Editing a nanobody against a Rhizoctonia solani LYR protein

A lone tryptophan, on a loop beside an arginine-rich helical face, marks this site on the Complex 1 LYR protein domain-containing protein of Rhizoctonia solani. The binder is a 118-residue nanobody. Every structure and every effect on binding described here comes from computation, not experiment.

Target: MTWIRIRPTIAMRRLSGLQKEVLGLYRRALRMARSKPASSRENFNILVQYEFRVRGAVSPRDVGTIEYLVRRGQKRLEMLEDPGVKECWISGEMREWWQTKNETSH

Starting binder: EVQLVESGGGLVQPGGSLRLSCTASGMTGKYIEAGWYRQAPGNQRELAATIMDDGVQLYADSVKGRFTISRDKNTVYLQMNSLKPEDTAVYYCHLDRLGKGGELDDYWGQGTQVTVSS

This is the structural model for those sequences.
């Protein structure tokens, strides 16, 4: 990641606003996960962390991909926030990633 | 354009089973989720079950353990077991797709009636 500022453009202004949307979405996702019953909360947390740390591991300059991920995240959160949704079933890929992350050797 | 065709509804006795199918024709590209909503008379439409593009499954608490959602290419299935009179509703297939410019395309089926009655 570079510290050099790009000259202000319409793209730079849009990127700044988009970064705020990403942060807001992440905070909203964390609130969603905390709202779930304790017995199921881990799966929701894995889902949130996978989305932002694995799927969201993109260049901050890749505005098109970030916009796609924001819209995807907004729709998914709408469904996840339904009070009638108290559990989720995550993929084996997410579960394996979480286990690998927690078993990292030093 | 994307068209959704539901099938598999009908009349069944309490404790019975039904399997709903929803086939998306004309579907190419990225989807976010595909699933089933239901609407009983006098009630608002509610989520029953959905499967997301990455395989994550969500179920309403009212159907948990009795309904199973699955997907095979262009078709989404809802296996409904241990059906109760409270499951009586019109079941709507729903699909969300994200367009190239970030717009959401929302598709609904016409609905299939499920009636659980003795």
């Amino acid at each position: 990641m570079t510290w050099i500022r790009i000259r202000p453009t319409i793209a730079m202004r849009r990127l700044s606003g988009l970064q705020k949307e990403v942060l807001g979405l992440y905070r909203r996702a964390l609130r969603m996960a905390r709202s779930k019953p304790a017995s199921s909360r881990e799966n929701f947390n894995i889902l949130v962390q996978y989305e932002f740390r694995v799927r969201g591991a993109v260049s901050p300059r890749d505005v098109g991909t970030i916009e796609y991920l924001v819209r995807r995240g907004q729709k998914r959160l709408e469904m996840l926030e339904d009070p009638g949704v108290k559990e989720c079933w995550i993929s084996g890929e997410m579960r394996e990633w979480w286990q690998t992350k927690n078993e990292t050797s030093h | 354009e994307v068209q959704l065709v539901e099938s598999g509804g009908g009349l069944v006795q309490p404790g019975g089973s039904l399997r709903l199918s929803c086939t998306a024709s004309g579907m190419t590209g990225k989807y976010i989720e595909a699933g089933w909503y239901r609407q009983a008379p006098g009630n608002q439409r509610e989520l029953a079950a959905t499967i997301m593009d990455d395989g994550v499954q969500l179920y309403a608490d009212s159907v948990k353990g009795r309904f199973t959602i699955s997907r095979d290419k262009n078709t989404v299935y809802l296996q409904m077991n241990s059906l109760k009179p409270e499951d009586t509703a019109v079941y709507y297939c729903h699909l969300d797709r994200l367009g190239k410019g970030g717009e959401l395309d929302d598709y609904w089926g016409q609905g299939t009636q499920v009636t659980v009655s003795s």

Numbering is sequential along each chain, not by an antibody scheme. Edits are always to the binder, and the starting design is the first running best.

1. M52L is predicted to be strongly unfavorable. In CDR2, M52 lies against the target's R76, and with leucine the complex cannot be modelled reliably. A flexible, unbranched side chain may fit beside that arginine where a branched one cannot.

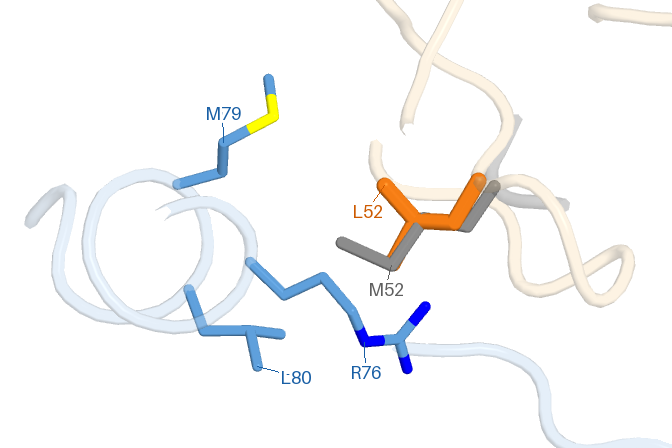
M52L near target R76, M79 and L80, with the old side chain gray, the new one orange and target residues blue. Only one of the repeated predictions is pictured each time, with dashes for its possible hydrogen bonds; the discussion ignores those that don't recur across predictions.

2. With D96N, predicted binding rises sharply. This CDR3 aspartate touches the target's K75 and forms a salt bridge with it. Asparagine keeps the contact while binder D106 takes up the bridge; binder K64 also loses contact with target W89. A small neutral residue may let the loop settle better, though the contacts hardly explain so large a gain. D96N is carried forward.

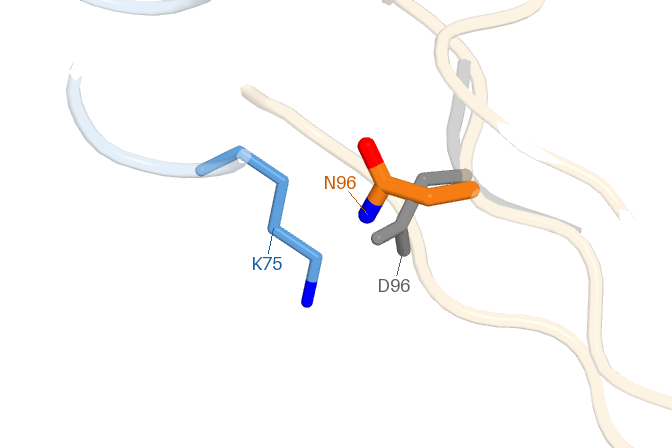
D96N beside target K75.

3. Per the model, M52I probably impairs recognition severely. Methionine's contact with target R76 gives way to no dependable arrangement at all. Isoleucine, like leucine, is hydrophobic but branched, suggesting that shape matters here.

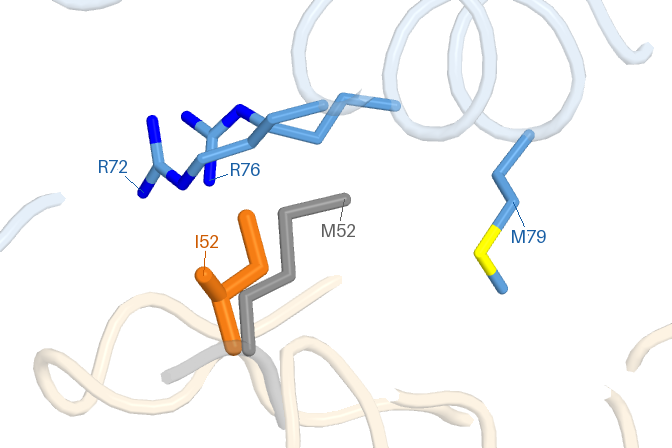
M52I laid onto the earlier pose, with target R72, R76 and M79.

4. If the binder takes on D54E, its engagement is expected to be greatly impaired. D54 in CDR2 bridges the target's R55, R72 and R76 and touches M94, with the like-charged E51 close by. Glutamate keeps the charge, yet its placement is uncertain. The extra methylene may push the carboxylate out of register with the arginines.

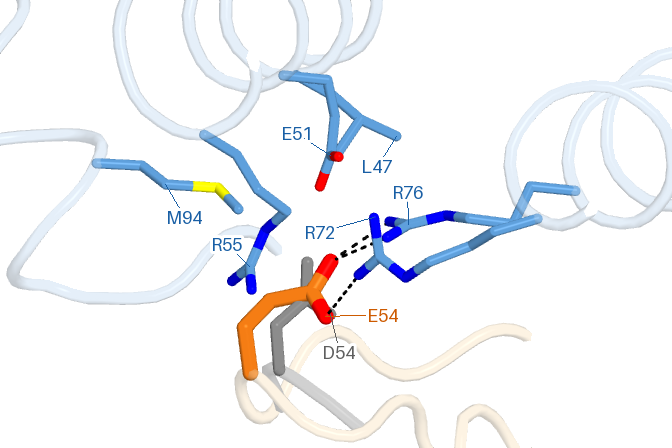
D54E among target L47, E51, R55, R72, R76 and M94.

5. Y59E comes out as highly unfavorable in the prediction. The CDR2 tyrosine rests against target W89. Glutamate gives up that aromatic contact and puts a negative charge near target E87, so lost packing and repulsion probably both contribute.

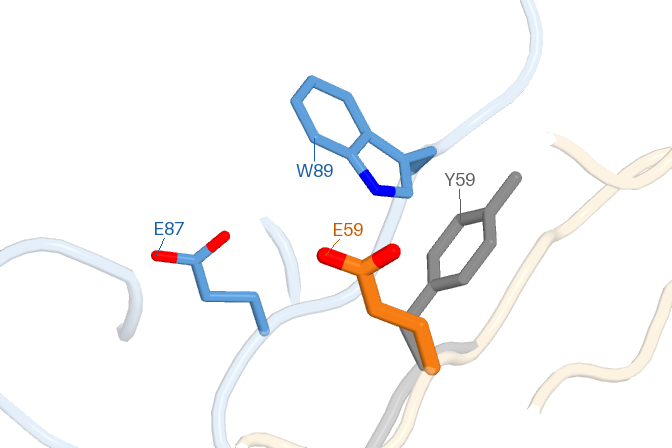
Y59E beside target E87 and W89.

6. Given G55L, modelled binding drops steeply. This CDR2 glycine only grazes target W89, and the leucine variant finds no convincing binding mode. The turn may need glycine's backbone freedom, or may lack room for a side chain.

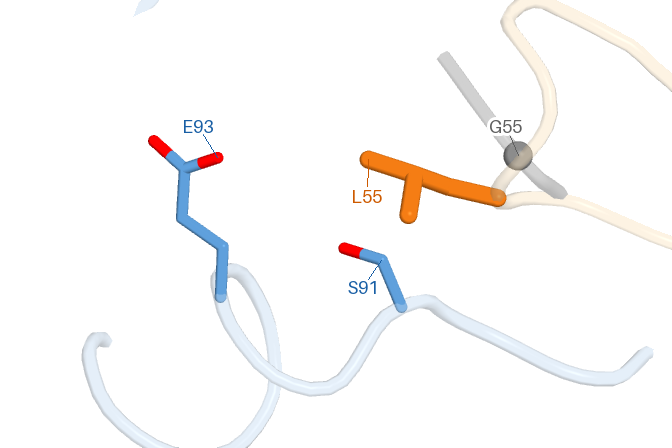
G55L laid onto the earlier pose, near target S91 and E93.

7. L58S, by the model's account, probably does great harm to recognition. L58 in CDR2 nestles among the target's M79, L80, V85 and C88, and with serine the docking becomes unreliable. A small hydroxyl side chain would leave this hydrophobic patch largely uncovered.

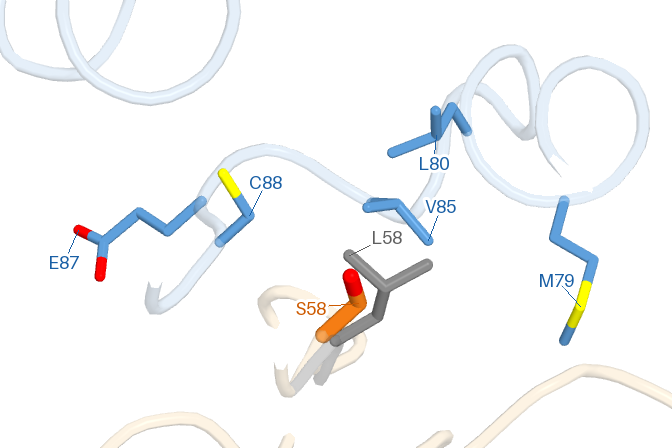
L58S laid onto the earlier pose, with target M79, L80, V85, E87 and C88.

8. N96R is expected to weaken engagement greatly. Asparagine sits against target K75, whereas arginine scarcely reaches it, and binder D106 loses its bridge to that lysine. New packing by binder D54 and L98 against target arginines does not compensate. A long cation probably suits this basic surface poorly.

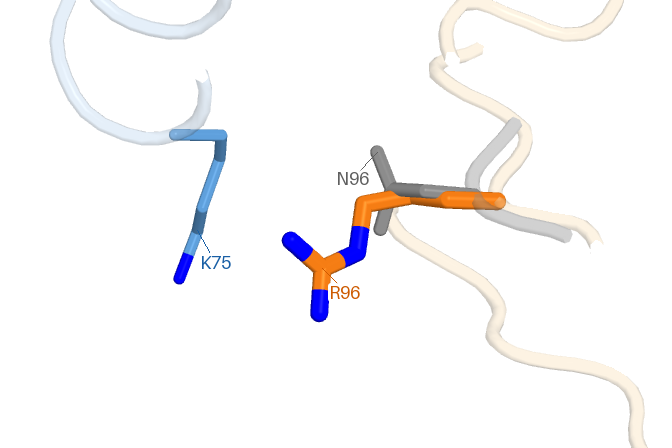
N96R beside target K75.

9. The predicted effect of T50S is plainly unfavorable. T50 in CDR2 leans on target M79, which serine only brushes. Threonine's methyl group apparently supplies useful packing.

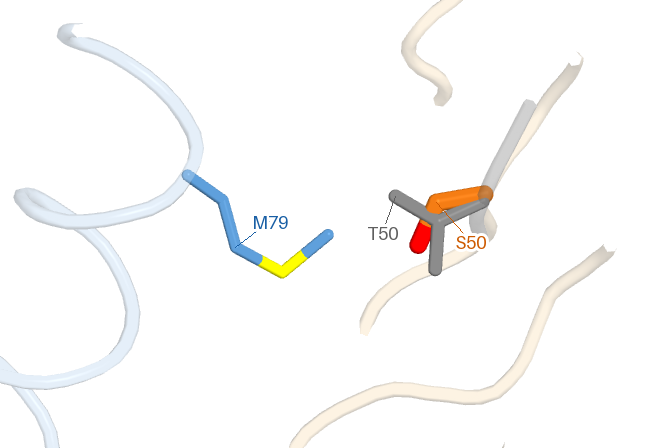
T50S beside target M79.

10. With H94Y, computed binding falls a long way. The CDR3 histidine makes only glancing contact with target K75, while tyrosine lies against target M79. The added contact does not explain the loss, though the larger ring might crowd its neighbors.

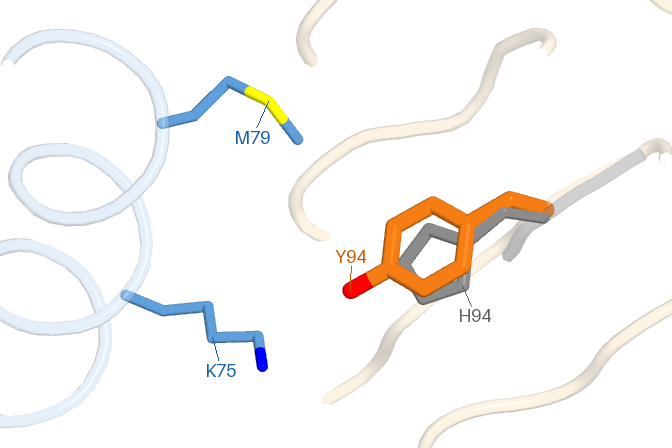
H94Y near target K75 and M79.

11. Per the model, G102Y probably leaves recognition about as it is. The CDR3 glycine makes a backbone hydrogen bond to target R71. Tyrosine loses this, but meets target E67 and Y68 and hydrogen-bonds to the backbone of target G64. Binder I32 and L98 also gain contact with target K75 and R71, respectively. Gains and losses seem to cancel, and the running best keeps glycine.

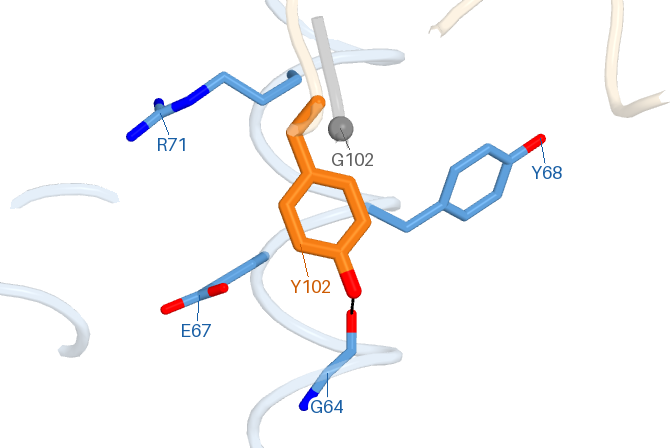
G102Y with target G64, E67, Y68 and R71.

12. If the binder carries V56F, its predicted engagement is much poorer. V56 in CDR2 fits against the target's L47 and M94, and phenylalanine yields no trustworthy complex. The ring is probably too large for this hydrophobic niche.

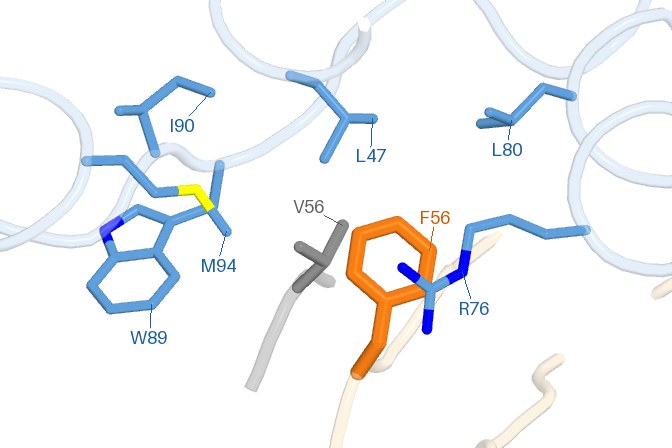
V56F among target L47, R76, L80, W89, I90 and M94.

13. D54Y is computed to be very unfavorable. Tyrosine contacts the target's L47, Y50, E51, R55 and M94 and hydrogen-bonds to E51, but forfeits aspartate's salt bridges. Binder E33 shifts from target M79 to bridge R76, and binder N96 leaves target K75. Together with D54E, this suggests the arginines favor both aspartate's charge and its short reach.

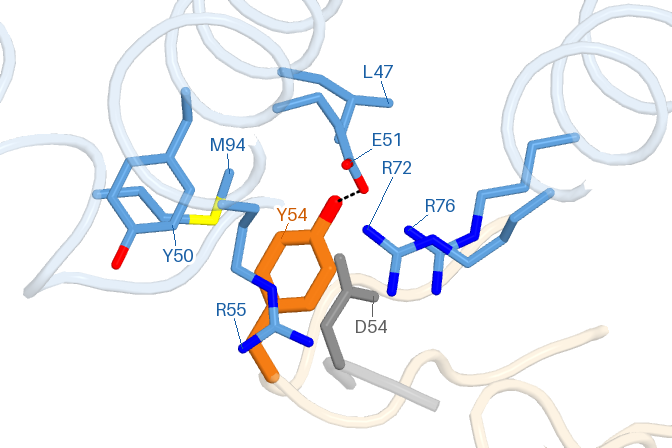
D54Y among target L47, Y50, E51, R55, R72, R76 and M94.

14. Given G102L, predicted binding clearly rises. Leucine keeps glycine's backbone hydrogen bond to target R71 and adds packing against E67, Y68 and R71. Binder I32 gains contact with target K75, and binder L98 with target R71 and R72. Unlike tyrosine, leucine covers this helix without sacrificing the backbone bond, which may explain the difference. G102L joins D96N in the running best.

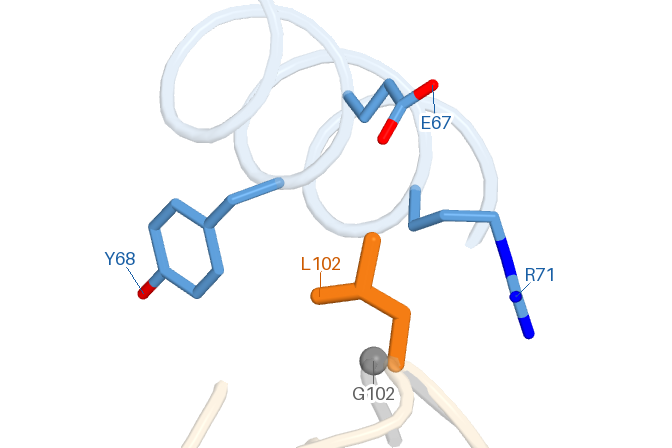
G102L against target E67, Y68 and R71.

15. In the model, N96H probably damages recognition badly. Asparagine contacts target K75, whereas histidine leaves the binder's position in doubt. With the arginine result, this suggests little tolerance for bulk here.

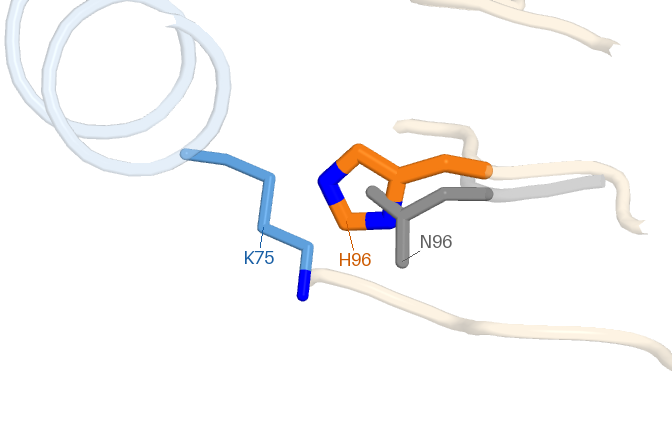
N96H beside target K75.

16. V56N is predicted to impair engagement heavily. The binder adopts a different pose, in which asparagine hydrogen-bonds to target R34 through both side chain and backbone, and valine's contacts with target L47 and M94 are gone. The original niche seems to favor a residue both small and nonpolar.

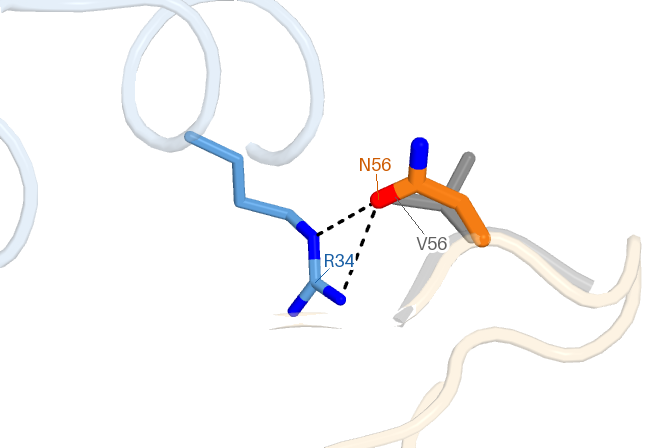
V56N near target R34, with the old binder laid onto the new pose.

The overall best design is D96N/G102L, predicted to bind far better than the start, with a confidently modelled interface.

Final binder: EVQLVESGGGLVQPGGSLRLSCTASGMTGKYIEAGWYRQAPGNQRELAATIMDDGVQLYADSVKGRFTISRDKNTVYLQMNSLKPEDTAVYYCHLNRLGKGLELDDYWGQGTQVTVSS

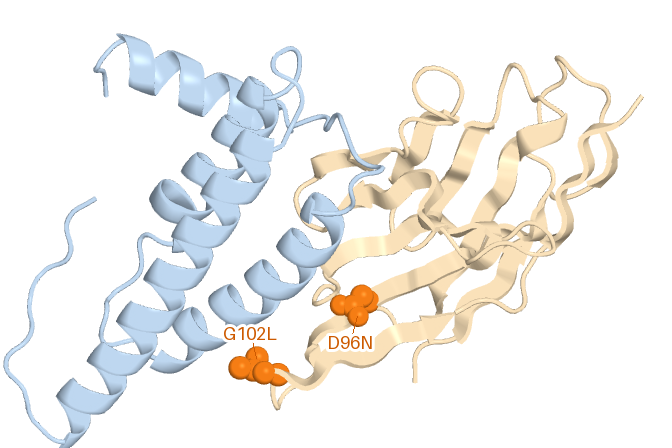
The final complex, with the target pale blue, the binder pale orange and the side chains changed by D96N/G102L as orange spheres.

For this target, the predictions favor a binder whose CDR2 carries the core of the interface. That means a short acid at 54, alongside the untested D53, facing the target's arginines, and unbranched methionine at 52 against target R76. Glycine suits 55, and threonine at 50 meets target M79. Compact valine at 56 and leucine at 58 cover the hydrophobic patches, while tyrosine at 59 rests on target W89.

In CDR3, they favor histidine over tyrosine at 94, small neutral asparagine at 96 beside target K75, and leucine at 102, adding packing while keeping the backbone bond to target R71. They disfavor branching at 52, a longer or uncharged residue at 54, bulk at 55, 56 or 96, polar replacements at 56 or 58, and an acid at 59 near target E87.